# A minibinder against the helix and loops of MutT

The binder covers a patch of DNA mismatch repair protein MutT from Phyllobacterium where a helix runs into a loop, with another loop alongside. Hydrophobic side chains form the middle of this surface, and charged ones, mostly acidic, line its edges.

Target sequence: MDQIPLSATVDGVSAVCIRDQAFLLVERGREPSKGWLAFPGGRREEGETPQEAAIRELLEETGLVATEVSYLTTVTFDYSTAEFPSPKPFRLAVFLAHDPMGEAVAADDAASVHWLRVEDMAAFDVTTSVLEVAHHLARSFKS

Starting minibinder, 67 residues: MVKIKKEELLEMLKDKKLMDKAFKMLVEEAKKKGISEKEIKAYEKLYENKPKMNPKVVLRLYDRIFQ

Predicted starting complex, target first:
Amino acid sequence: MDQIPLSATVDGVSAVCIRDQAFLLVERGREPSKGWLAFPGGRREEGETPQEAAIRELLEETGLVATEVSYLTTVTFDYSTAEFPSPKPFRLAVFLAHDPMGEAVAADDAASVHWLRVEDMAAFDVTTSVLEVAHHLARSFKS
Amino acid sequence: MVKIKKEELLEMLKDKKLMDKAFKMLVEEAKKKGISEKEIKAYEKLYENKPKMNPKVVLRLYDRIFQ
């Protein structure tokens, strides 16, 4: 994906943080999927690049501070129903946060934070897209 | 020593001049708390370069110090 300009093609963002081969996940405090674990993230705000949104959401939900992120992939979700079909799926840009600093503590809309290795995620309600991204990235651990 | 209650901080965030003052005070308190220079510089970089984030930067630095 060309980094210029992602703001026109994505609705939301997430930030992947890795420490000691564990991924930072937040428990969603609101619907949809309340109680499920996901990467920190949320919708972009007016005038915000996707990168800026990822940095902001990471800070807001977890207190971790990062000043640089790099694009990983875009995940799409289809929330349409038979009664109210949506012609556009929700597009989420996923970023890797570089050297996030501080101690993760649940804040804003996040109910809790978890540092999980991929092999430990099965014990939790984790969205499919999170599992796919985490498994992909974990293939580079010690390999 | 800075002893700002969170409710008072939220009011300060509504005014740029007060918010700037609160941020500077919190940076000094972070140093006293032993938060690393690298982490503090990251907060300062975001505050300087990302003005739309400034209220959230101040609030999260507060939480970092007084969690």

Binder helix 3 lays A42, Y43 and L46 over target V65. A connecting loop passes target E52 and R56, and binder helix 4 meets target L59 and E60. All structures here are computational predictions, and each effect is calculated at the modelled interface rather than measured.

## The helices and their connecting loop

The substitution L46E, in binder helix 3, is computed to be strongly unfavorable. The leucine rests against target I55, V65 and T67, whereas the glutamate mutant has no reliable placement on the target. Burying a carboxylate in this largely nonpolar patch probably costs too much.

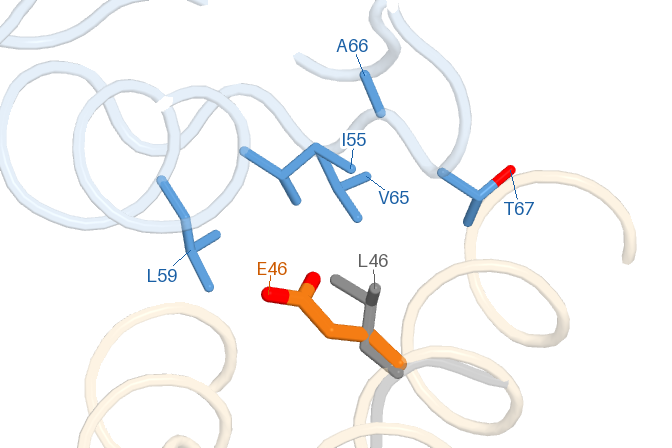
L46E laid onto the earlier design's pose, with the old side chain gray, the new one orange, and target residues including I55, V65 and T67 blue. These views use one predicted model apiece and draw its polar contacts as dashes; a bond that most other predictions lack is treated as absent in the text.

In helix 4, R60M also comes out as strongly unfavorable. The arginine lies along target L59 and E60 and hydrogen-bonds to their backbone. Methionine is long but cannot donate those bonds, which may be why the prediction no longer settles on a binding mode.

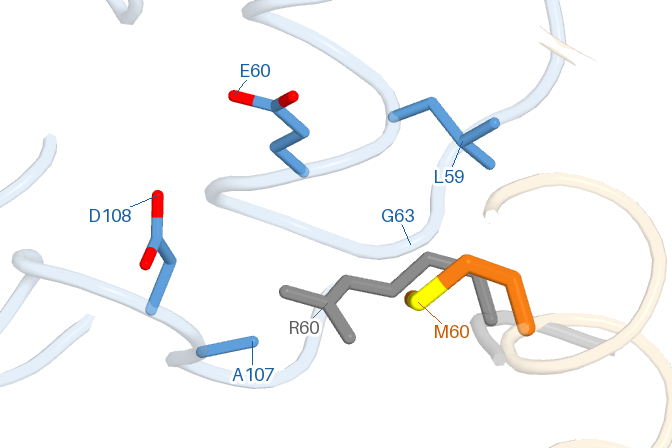
R60M beside target L59, E60 and G63.

M53Y, in the connecting loop, is computed to be favorable. Methionine touches target I55 and R56; tyrosine keeps R56 and reaches target E48, to which it hydrogen-bonds. Binder K50 also gains a hydrogen bond to the backbone of target G47, and binder K52 a salt bridge with target E45. These polar links plausibly explain the gain, and the mutant becomes the best design so far.

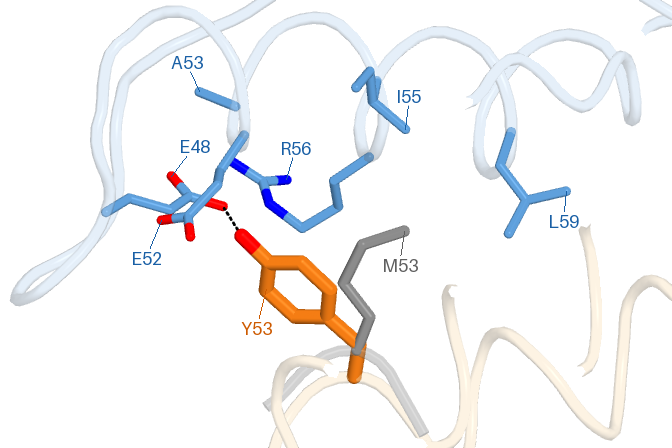
M53Y with target E48, I55 and R56.

Adding V57M in helix 4 is predicted to be unfavorable. Either side chain touches target L59, but with methionine, binder Y53 leaves target E48 and binder K50 loses its bond to target G47. The longer residue may nudge the loop away, a loss that new contact between binder E39 and target V65 does not offset.

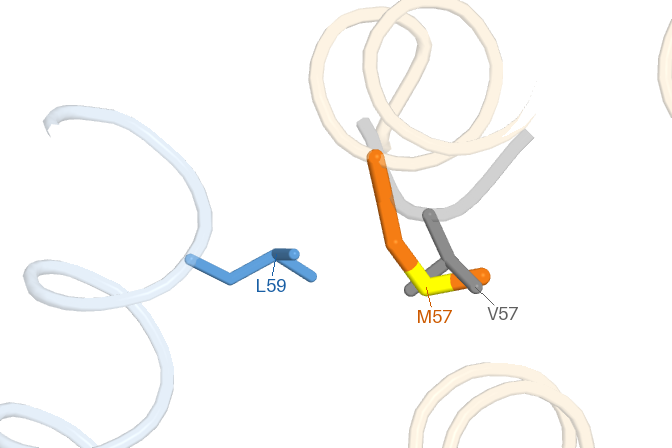
V57M next to target L59.

For L46A, the computed effect is strongly unfavorable. In the best design so far, the leucine contacts target I55 and V65; with alanine, the complex cannot be modelled with confidence. Since alanine adds no charge, the position seems to need hydrophobic bulk as well as neutrality.

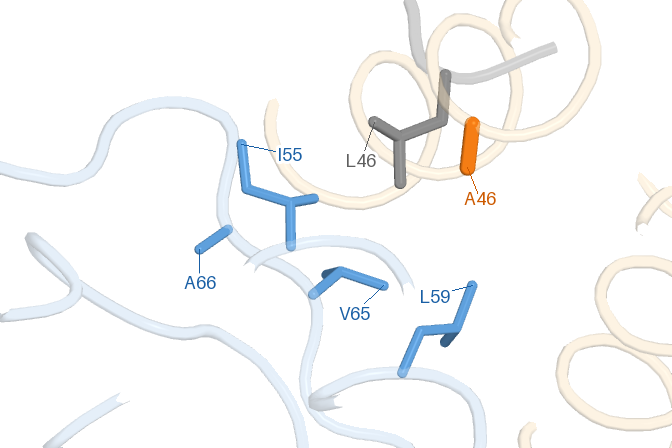
L46A facing target I55, L59 and V65.

One helical turn away, A42E is likewise calculated to be highly unfavorable. Alanine sits directly against target V65, and glutamate leaves the binder's position uncertain. Its size, its charge or both could be responsible.

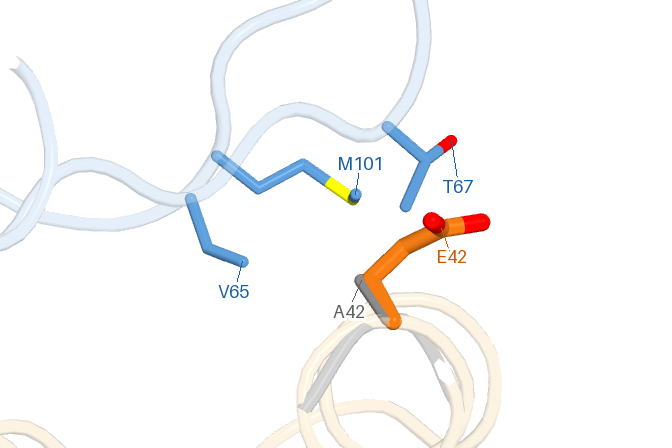
A42E laid onto the earlier design's pose, near target V65, T67 and M101.

Near the end of helix 4, R64Q gives a strongly unfavorable prediction. Arginine leans on target G102, while the glutamine mutant finds no dependable docking arrangement. That modest contact does not by itself explain so large an effect.

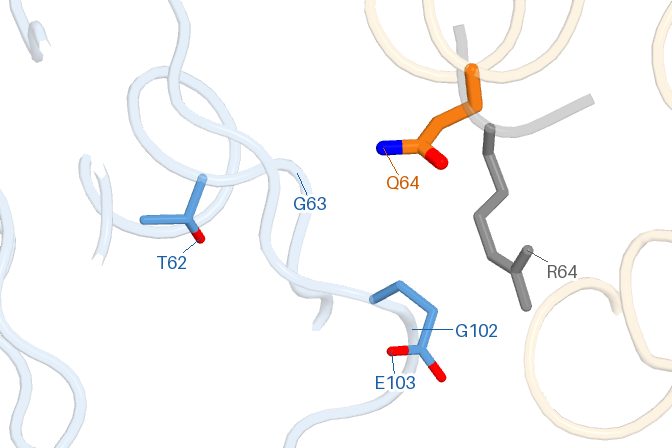
R64Q near target G63, G102 and E103.

Back in the loop, P51L is computed to be strongly favorable. Proline makes no lasting contact with the target, whereas leucine lies against target R56. Elsewhere, binder Y43 gains a hydrogen bond to the backbone of target G63, binder N54 gains one to target E60, and binder R60 now touches G63. The polar links to target E45, G47 and E48 that arrived with M53Y disappear.

Releasing proline's backbone constraint may let the loop and both helices settle differently, so the benefit probably extends beyond leucine's own contact. M53Y+P51L is now the best design so far.

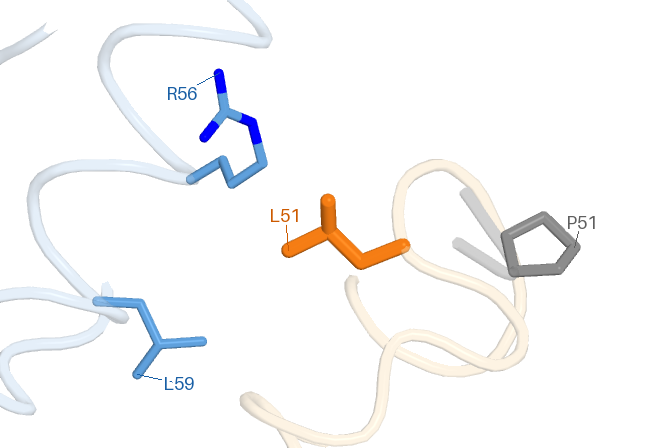
P51L with the old binder laid onto the new pose, beside target R56 and L59.

## The surface from target I55 to M101

On this background, E39V in helix 3 is predicted to be very unfavorable. Glutamate lies against target M101, and with valine no trustworthy complex emerges. A nonpolar residue might seem suited to a methionine neighbor, so the contacts offer little explanation; valine's weaker preference for helices is one possibility.

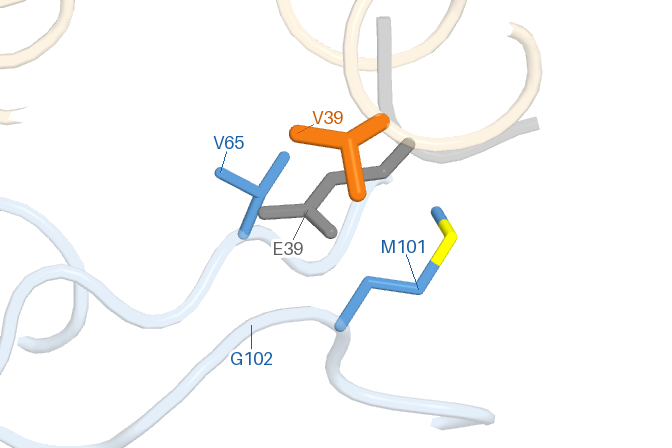
E39V beside target V65, M101 and G102.

The V57Y mutant is computed to be strongly unfavorable. Tyrosine retains valine's contact with target L59, but binder Y43 loses its bond to target G63, and binder K50 and L51 no longer nestle against target E52 and R56, respectively. Together with V57M, this suggests that extra bulk here disturbs the surrounding interface.

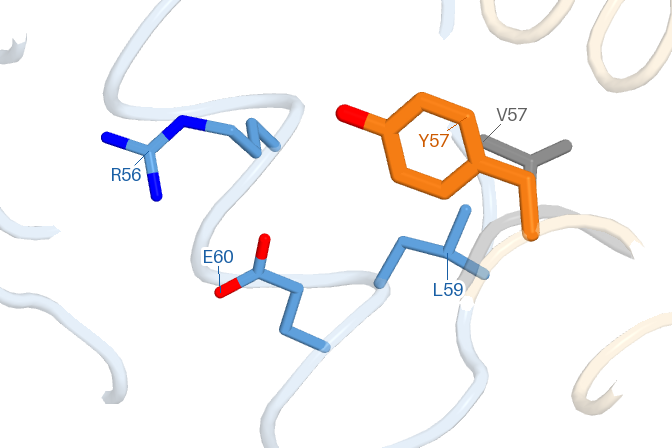
V57Y with target R56, L59 and E60.

With A42Y, the calculated result is again strongly unfavorable. Alanine's close fit against target V65 gives way to a poorly defined complex. Both a charged and an aromatic replacement fare badly, which points to limited room as the shared problem.

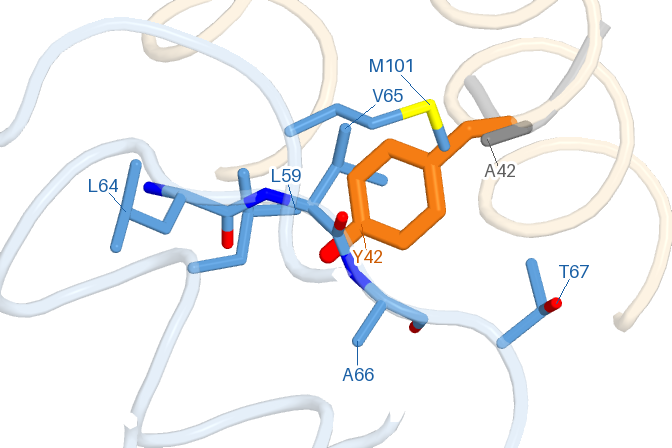
A42Y laid onto the earlier design's pose, among target V65, T67 and M101.

L46I is computed to be unfavorable. Isoleucine keeps target I55 but exchanges V65 and T67 for L59. The bond from binder Y43 to target G63 is lost, as is the packing of binder K50 and L51. Hydrophobic bulk apparently preserves a defined complex, but branching next to the backbone seems to fit less well than leucine's shape.

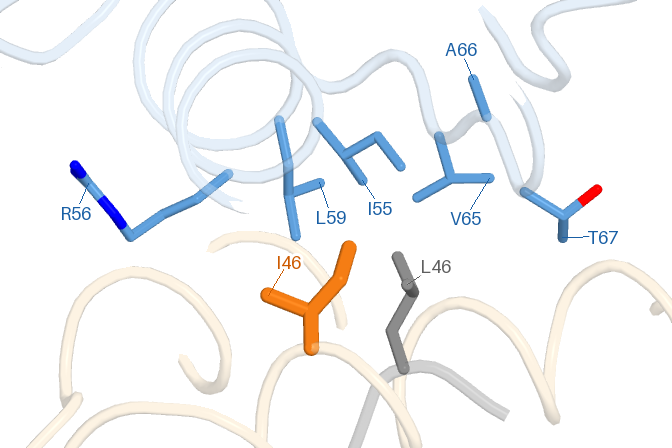
L46I among target I55, L59, V65 and T67.

## Helix 4, the loop and the charged rim

R64Q, this time in the design carrying L51, is still predicted to be strongly unfavorable. Glutamine gives up arginine's contact with target G102 and finds no stable partner. Binder A42 separates from target V65, and binder Y43 from target L59 and G63. Meanwhile, binder K45 and K50 form salt bridges with target E68, and binder L51 meets target I55. The binder appears to shift, suggesting that R64 helps hold it in register.

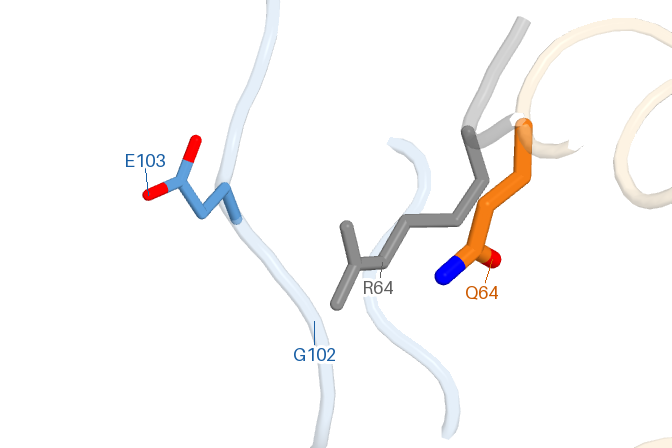
R64Q beside target G102 and E103.

At the same position, R64S also has a strongly unfavorable computed effect. Serine loses target G102 too, with the same losses around binder A42 and Y43 and the same new bridges to target E68. The shared pattern implies a need for arginine's reach or charge, and shows that new salt bridges need not improve a design.

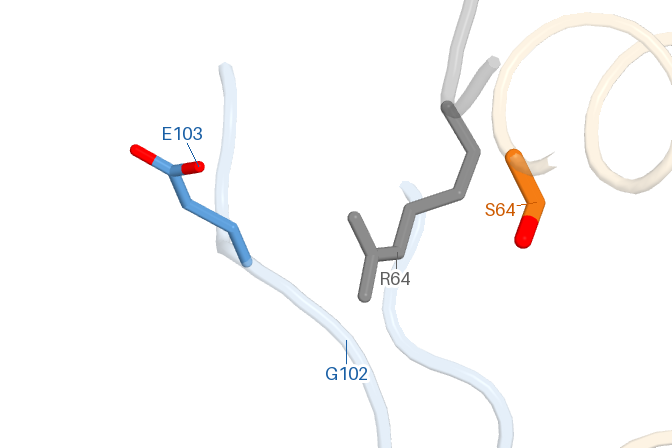
R64S beside target G102 and E103.

K56E, in helix 4, is calculated to be highly unfavorable. Lysine forms salt bridges with target E60 and D108. Glutamate still touches E60, but now brings like charges together, and binder Y43 loses its hold on target L59 and G63. Lost attraction and added repulsion probably both contribute.

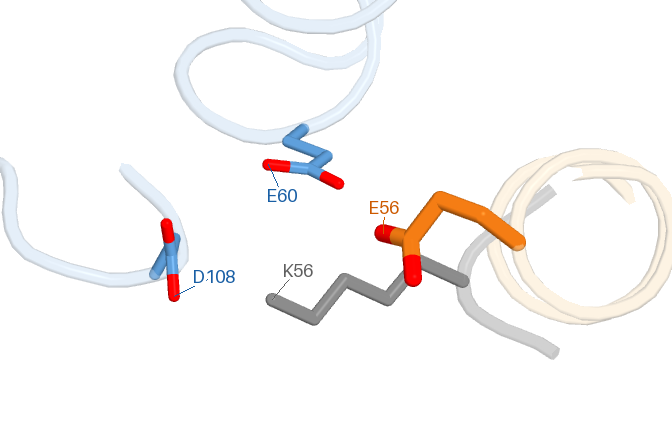
K56E facing target E60 and D108.

The prediction for the loop substitution N54G is strongly unfavorable. Asparagine hydrogen-bonds to target E60, while glycine has no persistent contact. Binder Y43, L51 and K56 also lose their respective links to target G63, R56 and D108. The missing bond, perhaps with a more flexible backbone, may loosen this whole region.

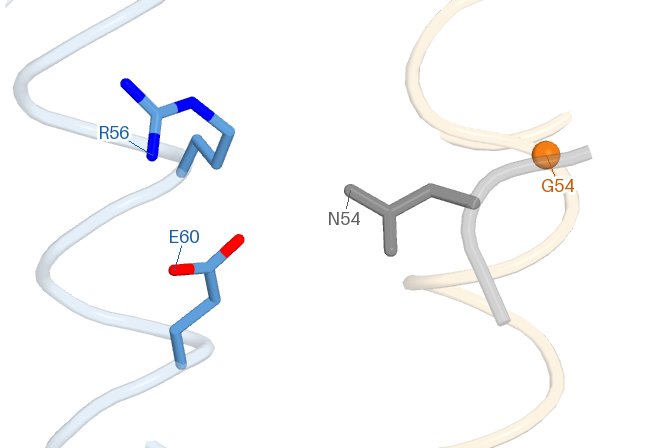
N54G near target R56 and E60.

K56Q is computed to be strongly unfavorable as well. Glutamine stays against target E60 without lysine's salt bridges, while binder N54 loses its bond to E60 and binder L51 leaves target R56. Because a neutral residue also does poorly, the positive charge itself seems important.

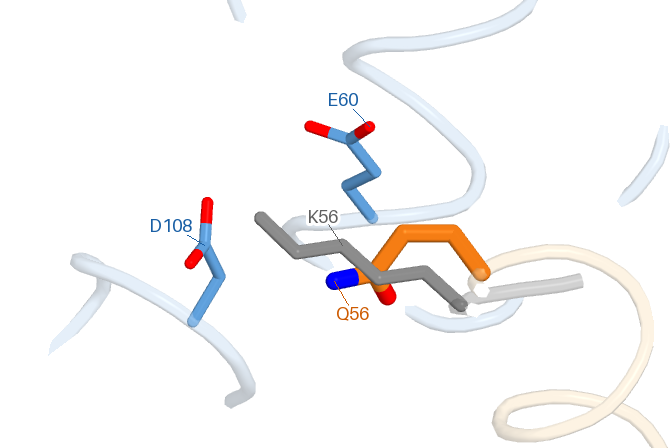
K56Q facing target E60 and D108.

L51N comes out as unfavorable in the calculation. Asparagine, like leucine, touches target R56. Binder L46 gains target L59, and binder R60 gains target T62 and a backbone hydrogen bond to target E61. However, binder Y43 loses its bond to target G63, binder K50 its packing against target E52, and binder K56 its salt bridge to target E60. Leucine thus seems to contribute something beyond the absence of proline.

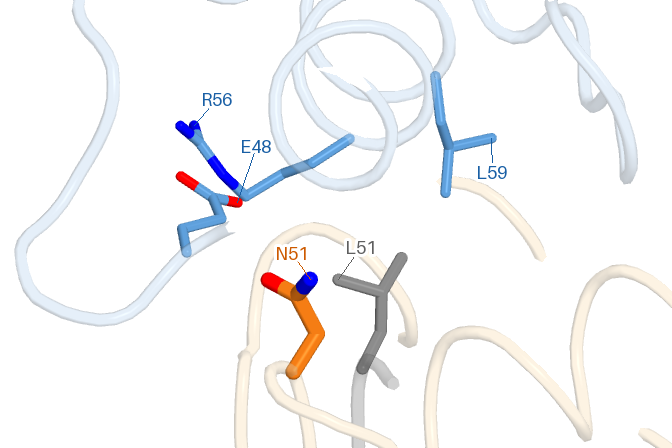
L51N with target E48, R56 and L59.

## The interface as a whole

The best design overall is P51L+M53Y, computed to be far more favorable than the start.

Final sequence: MVKIKKEELLEMLKDKKLMDKAFKMLVEEAKKKGISEKEIKAYEKLYENKLKYNPKVVLRLYDRIFQ

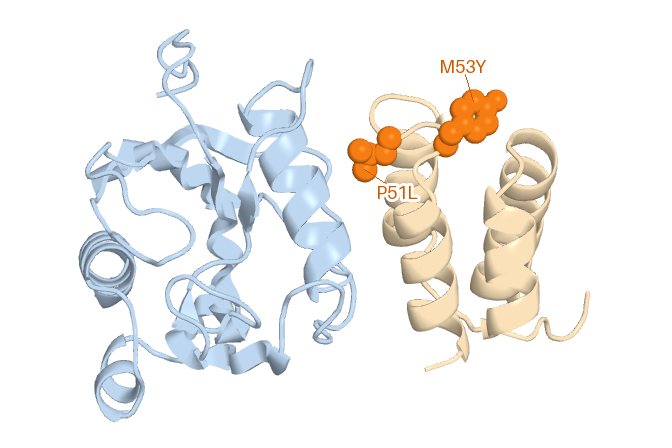
The final complex, with the target pale blue, the binder pale orange, and the P51L and M53Y side chains as orange spheres.

The predictions favor a closely fitted hydrophobic center over target I55, L59 and V65. On the binder, that means a small alanine at 42, leucine at 46 and a compact valine at 57. Binder Y43 adds packing and a backbone hydrogen bond, although it is never varied. Beside target M101, binder E39 is preferred to valine.

In the binder loop, the models favor leucine at 51 against target R56 and asparagine at 54 bonding to target E60. Tyrosine at 53 helps when introduced, but has no steady contact in the final interface, so its continuing value is uncertain.

Along binder helix 4, the predictions favor long, basic side chains: K56 for target E60 and D108, R60 for the backbone at the end of the target helix, and R64 against target G102. They disfavor removing those charges, putting acidic residues in the hydrophobic center, enlarging binder positions 42 or 57, and shrinking or reshaping binder L46.